# A nanobody against a putative nucleotidyltransferase

The starting design was a nanobody that rested against a largely helical surface of its target, a putative nucleotidyltransferase. All structures and binding outcomes described here were computed, not measured.

Target sequence: MQEKNRIYRARKALDNIVNRLEQDYDPEQIILFGSYAYGNPTEESDLDLLIVKDTAEPVLARWTRVRKLVSDLRKGIAFSPVIITPSELKNRLEKRDPFFEEIIRRGKKLYVRQGIKPA

Starting nanobody: QVQLQESGGGLVQPGGSLRLSCAASGFTISSYEMYWVRQAPEKGLEWVSTISSDDGTTYYKDSVKGRFTVSRDNAKNTLYLQMNSLKPEDAAQYYCARLPEYSPPHRLRIYRGQGTQVTVSS

In silico complex, binder last:
Amino acid sequence: MQEKNRIYRARKALDNIVNRLEQDYDPEQIILFGSYAYGNPTEESDLDLLIVKDTAEPVLARWTRVRKLVSDLRKGIAFSPVIITPSELKNRLEKRDPFFEEIIRRGKKLYVRQGIKPA
Amino acid sequence: QVQLQESGGGLVQPGGSLRLSCAASGFTISSYEMYWVRQAPEKGLEWVSTISSDDGTTYYKDSVKGRFTVSRDNAKNTLYLQMNSLKPEDAAQYYCARLPEYSPPHRLRIYRGQGTQVTVSS
Repeated sequence: MQEKNRIYRARKALDNIVNRLEQDYDPEQIILFGSYAYGNPTEESDLDLLIVKDTAEPVLARWTRVRKLVSDLRKGIAFSPVIITPSELKNRLEKRDPFFEEIIRRGKKLYVRQGIKPA
Repeated sequence: QVQLQESGGGLVQPGGSLRLSCAASGFTISSYEMYWVRQAPEKGLEWVSTISSDDGTTYYKDSVKGRFTVSRDNAKNTLYLQMNSLKPEDAAQYYCARLPEYSPPHRLRIYRGQGTQVTVSS
């Protein structure tokens, strides 16, 4: 009973996070992966998002910016974004990085900007 | 193996200056993008500055541009953050950080030290 309520709250937080990122960050894609996408989430499970955004920011700058943008929406749920540029993602897939290949194969696309072709 | 140790924090008045140091061991700092991040009480980590591994290009959070300068001394394997014109909003625990290289760290793993406290008060 409490685990189902926690998972429900996590999915509501996810919806709010995706909407906030769409409006205030303007990514090309947002893909859910990990236990909330294709596993059995527990209370220790993170909300795992792959966020594709064309940006010149260093990796940790992207990470802290995104976490701050949605910090009020997490409601105590751990949030683990991976923010990657389209060219970085393309390079990872060309090198057959198993982490990104799994996300692309099994992940759930929550947002795709109109007119963008996913890698 | 990878170890980072920050120092140089303290109590200063607004407008004051501090120089933070980060001694690295277990890796060569010039081979990695190195970061300064900070955390105020009840806040998440905040990015402050970066120095790139390639040509040493520096990047700064907008609110610290012109006041903070990141640098490194490769002979001492040490990263520095010169902080001038300090403001109350700069008060935080400061960490230097390294991210893993391109190889397959799929979750962001931040290598950092224990941090050093910067307090700005009148």

Residues are numbered sequentially along each chain, not by an antibody scheme. The binder's Tyr35, Trp47, Thr50 and Tyr59 gathered around target Pro58. Tyr35, in CDR1, also lay against target Leu60 and hydrogen-bonded to the backbone of target Val59. From CDR3, Leu99, Leu108 and Ile110 covered target Val59, Leu60 and Trp63, while His106 met target Phe99 and Arg107 reached an acidic patch.

## Tyr102Arg/Arg107Lys/Ile110Phe

Tyr102Arg/Arg107Lys/Ile110Phe left the modelled interface about as good as before, so the starting design remained the reference, the best design so far. Arg107 had formed salt bridges with target Asp46 and Asp48 and a hydrogen bond with target Ser80; lysine only brushed this patch. Phe110 kept target Leu60 but lost Trp63. These interactions were apparently dispensable or compensated.

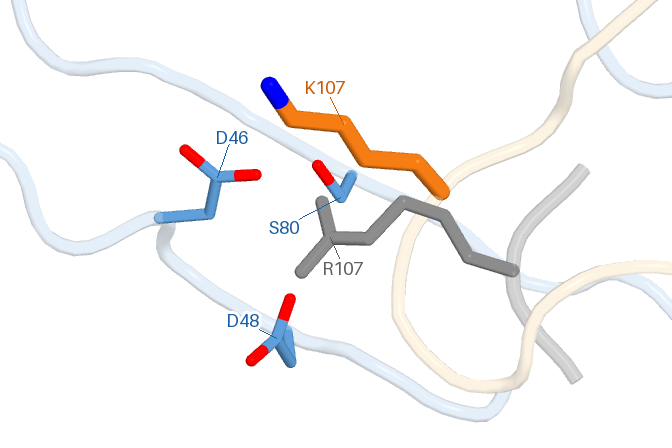
Arg107Lys beside target Asp46, Asp48 and Ser80, with the old side chain gray, the new one orange and target residues blue. Throughout, dashed lines are the polar contacts of just the one model drawn; the text follows the consensus of the predictions, so the two can differ.

## Leu108Val

Leu108Val made no appreciable difference and was not kept. The shorter side chain left target Trp63 and grazed Pro81. Binder Tyr35 gained a hydrogen bond to the backbone of target Leu60 while Arg107 lost its bond to target Ser80, perhaps an even trade.

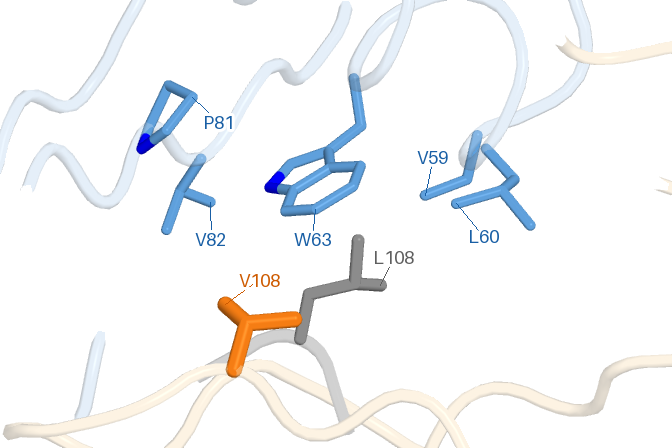
Leu108Val with target Trp63, Pro81 and Val82.

## Tyr35Ile/Ile110Val

With Tyr35Ile/Ile110Val, the modelled interface deteriorated sharply, and the binder could not be placed reliably. Both original residues had touched target Leu60. Isoleucine cannot reproduce tyrosine's side-chain hydrogen bond, a plausible cause, although the smaller valine may have contributed.

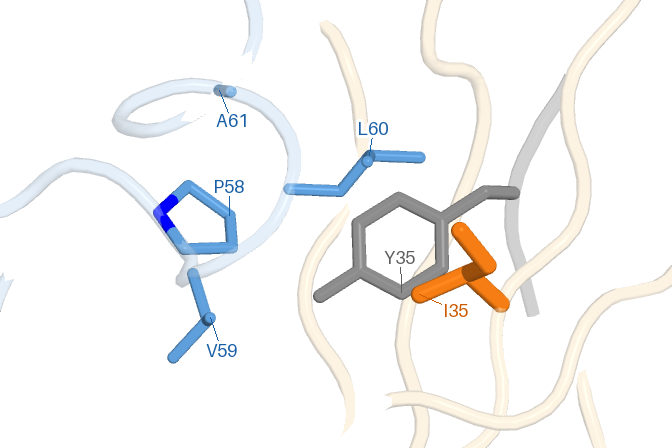
Tyr35Ile beside target Pro58, Val59 and Leu60.

## Tyr35Gln/His106Tyr

A large deterioration also followed Tyr35Gln/His106Tyr, leaving no trustworthy pose. Glutamine can form hydrogen bonds but lacks the ring that had covered target Pro58 and Leu60. Its effect could not be separated from that of replacing His106, beside target Phe99.

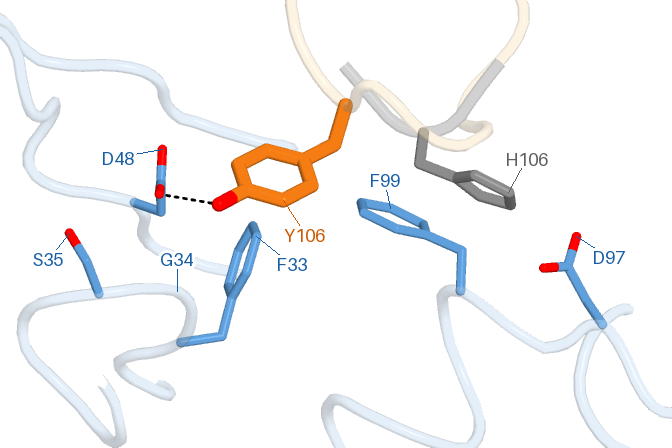
His106Tyr with target Asp48, Asp97 and Phe99.

## Leu108Asp

The modelled interface held level under Leu108Asp, and the reference stood. Aspartate gave up leucine's contact with target Trp63 and found no lasting partner, suggesting that position 108 contributed little in this pose.

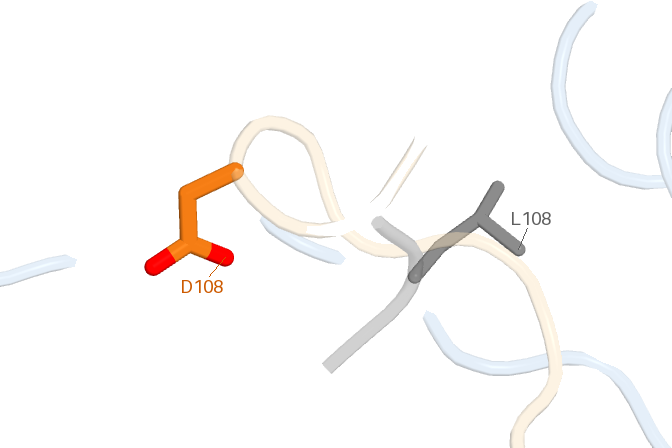
Leu108Asp, with the old binder laid onto the new pose and no target residue near enough to draw.

## Glu33Met/Tyr35Val

Glu33Met/Tyr35Val made the modelled interface far worse, with no dependable placement. Glu33 had only skimmed target Pro58, so the loss of Tyr35's ring and hydroxyl seemed the likelier cause.

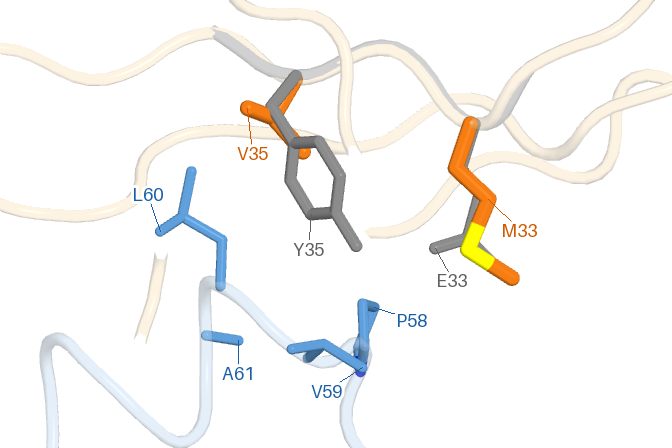
Glu33Met/Tyr35Val laid onto the earlier pose, beside target Pro58 through Ala61.

## Thr50Leu/Ser103Asn/His106Arg

After Thr50Leu/Ser103Asn/His106Arg, the modelled interface deteriorated greatly and the pose became uncertain. Ser103 had lacked a stable partner, whereas Thr50 had touched target Pro58 and His106 target Phe99. Leucine may have crowded the proline, but no single mutation could be blamed.

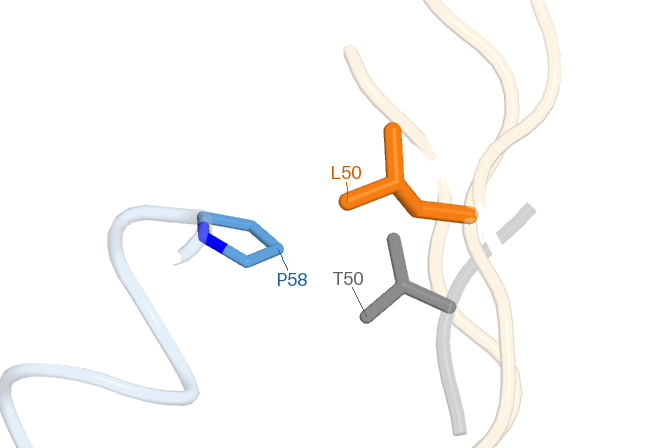
Thr50Leu next to target Pro58.

## Pro105Gly/Leu108Val

Pro105Gly/Leu108Val improved the modelled interface, and this design became the reference. Position 108 moved from target Trp63 to the nonpolar Val82 and Phe99, while Gly105 hardly met the target. Binder Pro104 gained target Pro98, and Arg107 exchanged its hydrogen bond to target Ser80 for one to the Glu44 backbone. Since Leu108Val alone had been neutral, glycine probably let the loop resettle, possibly in cooperation with valine.

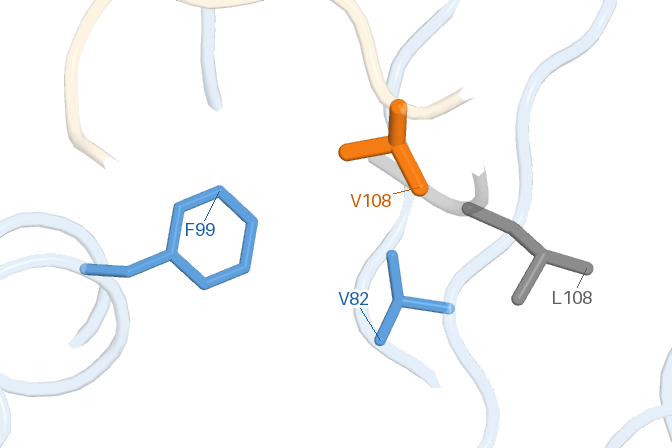
Leu108Val with target Val82 and Phe99, the old binder laid onto the new pose.

## Tyr102Ile

The modelled interface deteriorated with Tyr102Ile. In the new reference, Tyr102 lay against target Val82, Phe99 and Phe100; isoleucine held none of them. The pose shifted, and binder Pro104 left target Pro98 and Phe99. This hydrophobic patch seemed to prefer a broad ring to a short, branched chain.

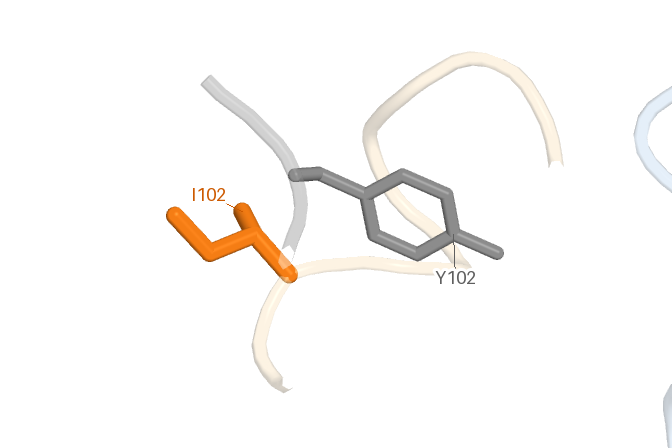
Tyr102Ile, with the old binder laid onto the new pose and no target residue within drawing range.

## Tyr35Glu/Ala97Ile/Gly105His

Tyr35Glu/Ala97Ile/Gly105His brought a severe deterioration and no credible pose. Glutamate would put a charge against nonpolar target Pro58 and Leu60. The other mutations added bulk where Ala97 and Gly105 had lightly touched the target, which may also have hurt.

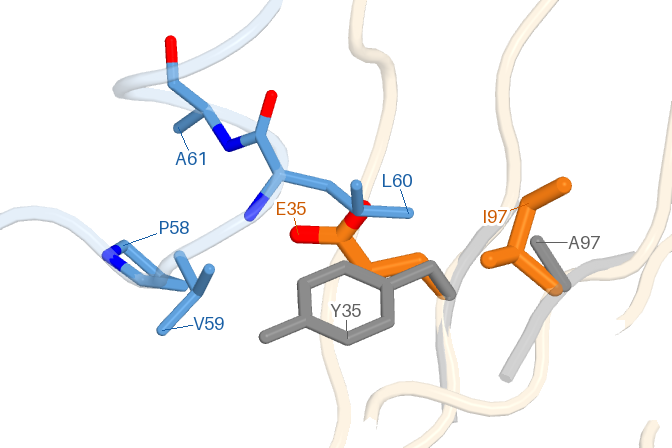
Tyr35Glu and Ala97Ile laid onto the earlier pose, near target Pro58 through Ala61.

## Tyr35Val/Tyr102Trp/Pro104Tyr

The modelled interface fared far worse with Tyr35Val/Tyr102Trp/Pro104Tyr, and no reliable arrangement emerged. The design removed Tyr35's hydrogen bond and enlarged two residues that had rested on target Phe99; either disturbance could have been responsible.

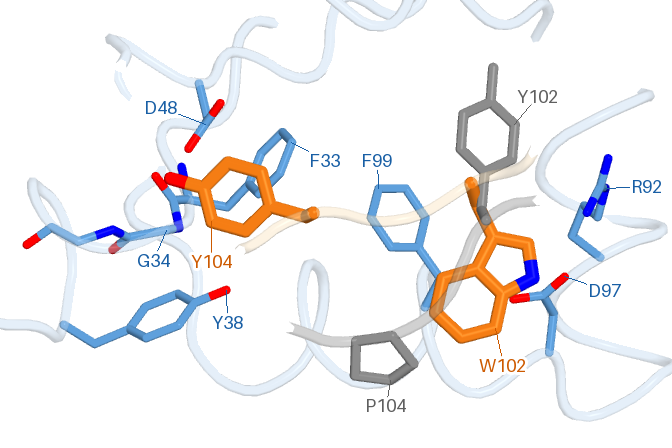
Tyr102Trp and Pro104Tyr laid onto the earlier pose, with target Arg92, Asp97 and Phe99.

## Thr50Ile/Leu99Asp/Arg107Lys

Thr50Ile/Leu99Asp/Arg107Lys caused a steep deterioration, leaving the binder's position unresolved. Leu99 had covered target Val59 and Leu60, where a carboxylate would be costly to bury. Thr50's contact with target Pro58 and Arg107's hydrogen bond to target Glu44 were also at stake.

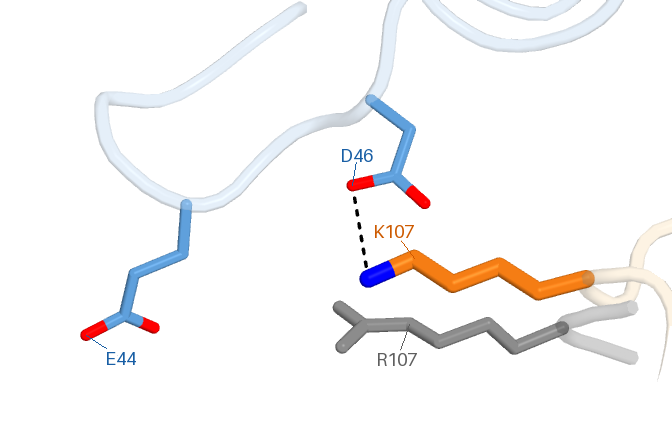
Arg107Lys near target Glu44 and Asp46.

## Ser31Asp/Pro104Gly/His106Tyr

With Ser31Asp/Pro104Gly/His106Tyr the modelled interface improved, and all three mutations were carried forward. His106 had no steady partner in the reference, but Tyr106 nestled against target Val59, Ile84, Glu88, Arg92 and Phe100, hydrogen-bonding to Glu88. Gly104 gave up proline's contacts, and Asp31 made no lasting ones.

In the shifted pose, binder Tyr102 left the hydrophobic patch, Ser103 and Arg107 reached target Phe99, and Val37 met target Leu60. A second glycine may have let the loop present a different tyrosine, though no mutation was tested alone.

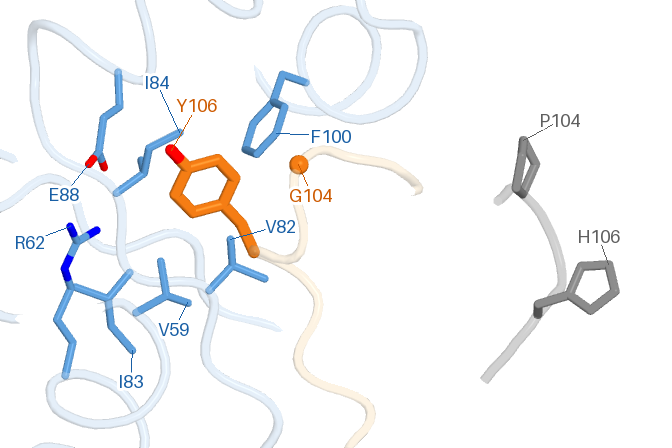
His106Tyr and Pro104Gly with target Val59, Ile84, Glu88 and Phe100, the old binder laid onto the new pose.

## Gly104Trp/Tyr106Phe

Gly104Trp/Tyr106Phe worsened the modelled interface. The pose changed as Trp104 took over target Val59, Ile84 and Phe100, leaving Phe106 without stable contact, and binder Ser103 and Arg107 lost target Phe99. The two rings may have competed for one site.

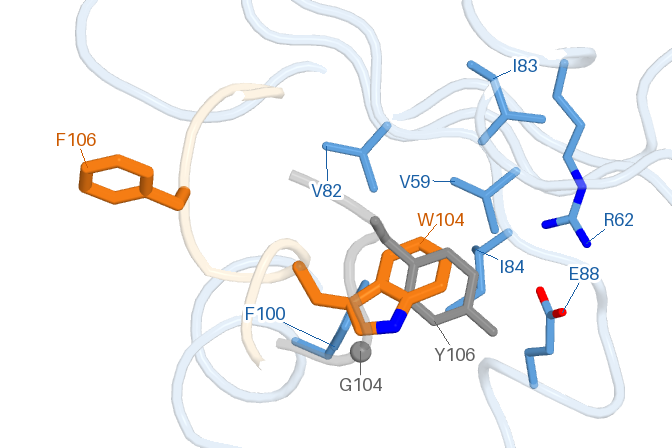
Gly104Trp/Tyr106Phe with target Val59, Val82, Ile84 and Phe100, the old binder laid onto the new pose.

## Pro100Ser

Pro100Ser improved the modelled interface and entered the reference. Neither residue held on to the target, and binder Tyr106 lost its hydrogen bond to target Glu88, so the contacts did not explain the gain. Relief of backbone strain was one possibility.

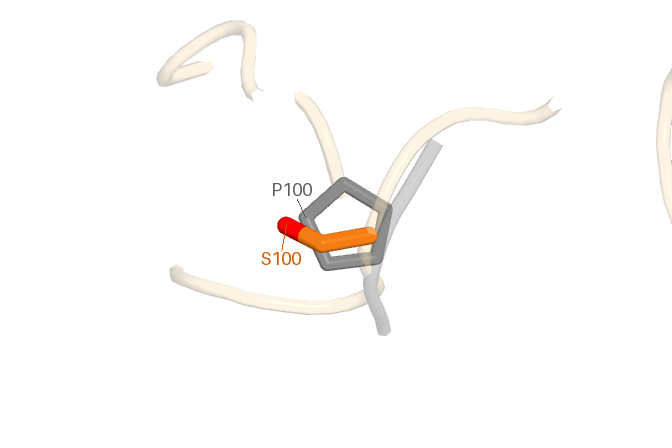
Pro100Ser, with no target residue close enough to draw.

## Leu99Arg/Ser103Leu/Gly104Pro

The modelled interface deteriorated markedly under Leu99Arg/Ser103Leu/Gly104Pro. Where leucine had covered target Val59 and Leu60, Arg99 brought a positive charge near target Arg92. Binder Pro104 and Tyr102 returned to target Phe99, which Leu103 scarcely reached, and Tyr106 lost target Val59 and Ile84. Repulsion and a stiffer loop may both have contributed.

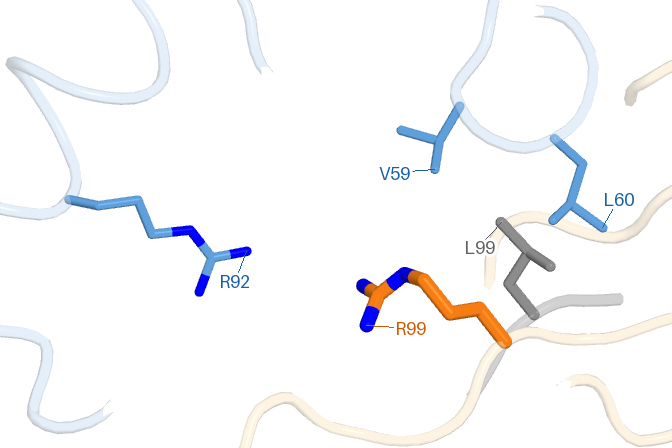
Leu99Arg with target Val59, Leu60 and Arg92.

## Tyr106Ile/Arg107Val

Tyr106Ile/Arg107Val produced a large deterioration. Ile106 touched target Val82, Phe99 and Phe100 but lacked tyrosine's reach to Ile84, Glu88 and Arg92. Val107 moved to target Leu60 and Trp63, which binder Val37 and Val108 respectively lost. The new hydrophobic contacts apparently could not replace the old arrangement.

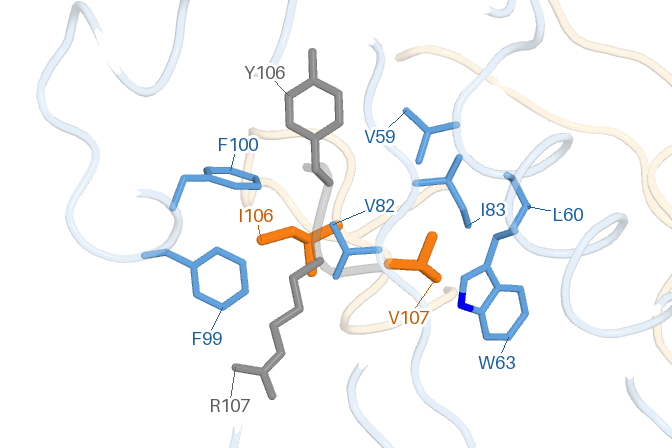
Tyr106Ile/Arg107Val among target Leu60, Trp63, Val82, Phe99 and Phe100.

## Tyr59Phe/Arg107Leu/Val108Trp

With Tyr59Phe/Arg107Leu/Val108Trp, the modelled interface deteriorated heavily. Binder Phe59 preserved the contact with target Pro58, but Leu107 lost arginine's hold on target Val82 and Phe99. Trp108 spread from target Trp63 onto Val59, perhaps displacing binder Tyr106, which left target Val59 and Ile84 as the pose shifted.

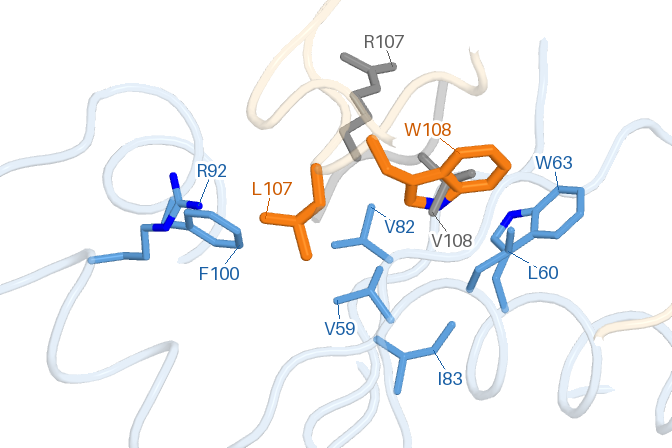
Arg107Leu and Val108Trp with target Val59, Trp63 and Val82.

## What the target wants from a binder

The best design was Ser31Asp/Pro100Ser/Pro104Gly/Pro105Gly/His106Tyr/Leu108Val. Its interface was modelled with confidence and was far better than that of the start.

Final nanobody: QVQLQESGGGLVQPGGSLRLSCAASGFTISDYEMYWVRQAPEKGLEWVSTISSDDGTTYYKDSVKGRFTVSRDNAKNTLYLQMNSLKPEDAAQYYCARLSEYSGGYRVRIYRGQGTQVTVSS

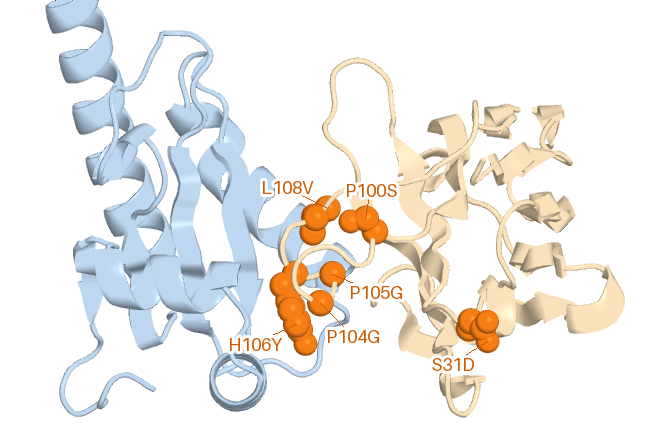
The final complex, with the target pale blue, the binder pale orange and side chains that differ from the start as orange spheres.

The predictions favored two neighboring footholds. At the first, binder Tyr35 covered target Pro58 and Leu60 and hydrogen-bonded to the backbone of target Val59 and Leu60, supported by binder Val37, Trp47, Thr50, Tyr59 and a nonpolar Leu99. Every design that replaced Tyr35, enlarged Thr50 or charged position 99 fared far worse, although each carried other mutations too.

At the second, the predictions favored a tyrosine against the patch around target Phe100, best supplied from position 106 of a CDR3 with glycine or serine in place of its prolines. Alongside it, the long Arg107 side chain lay on target Val82 and Phe99, and the compact, nonpolar Val108 and Ile110 covered target Trp63. With that arrangement in place, the predictions argued against combinations that shortened residues 106 and 107, restored Pro104, or introduced a competing tryptophan at 104 or 108.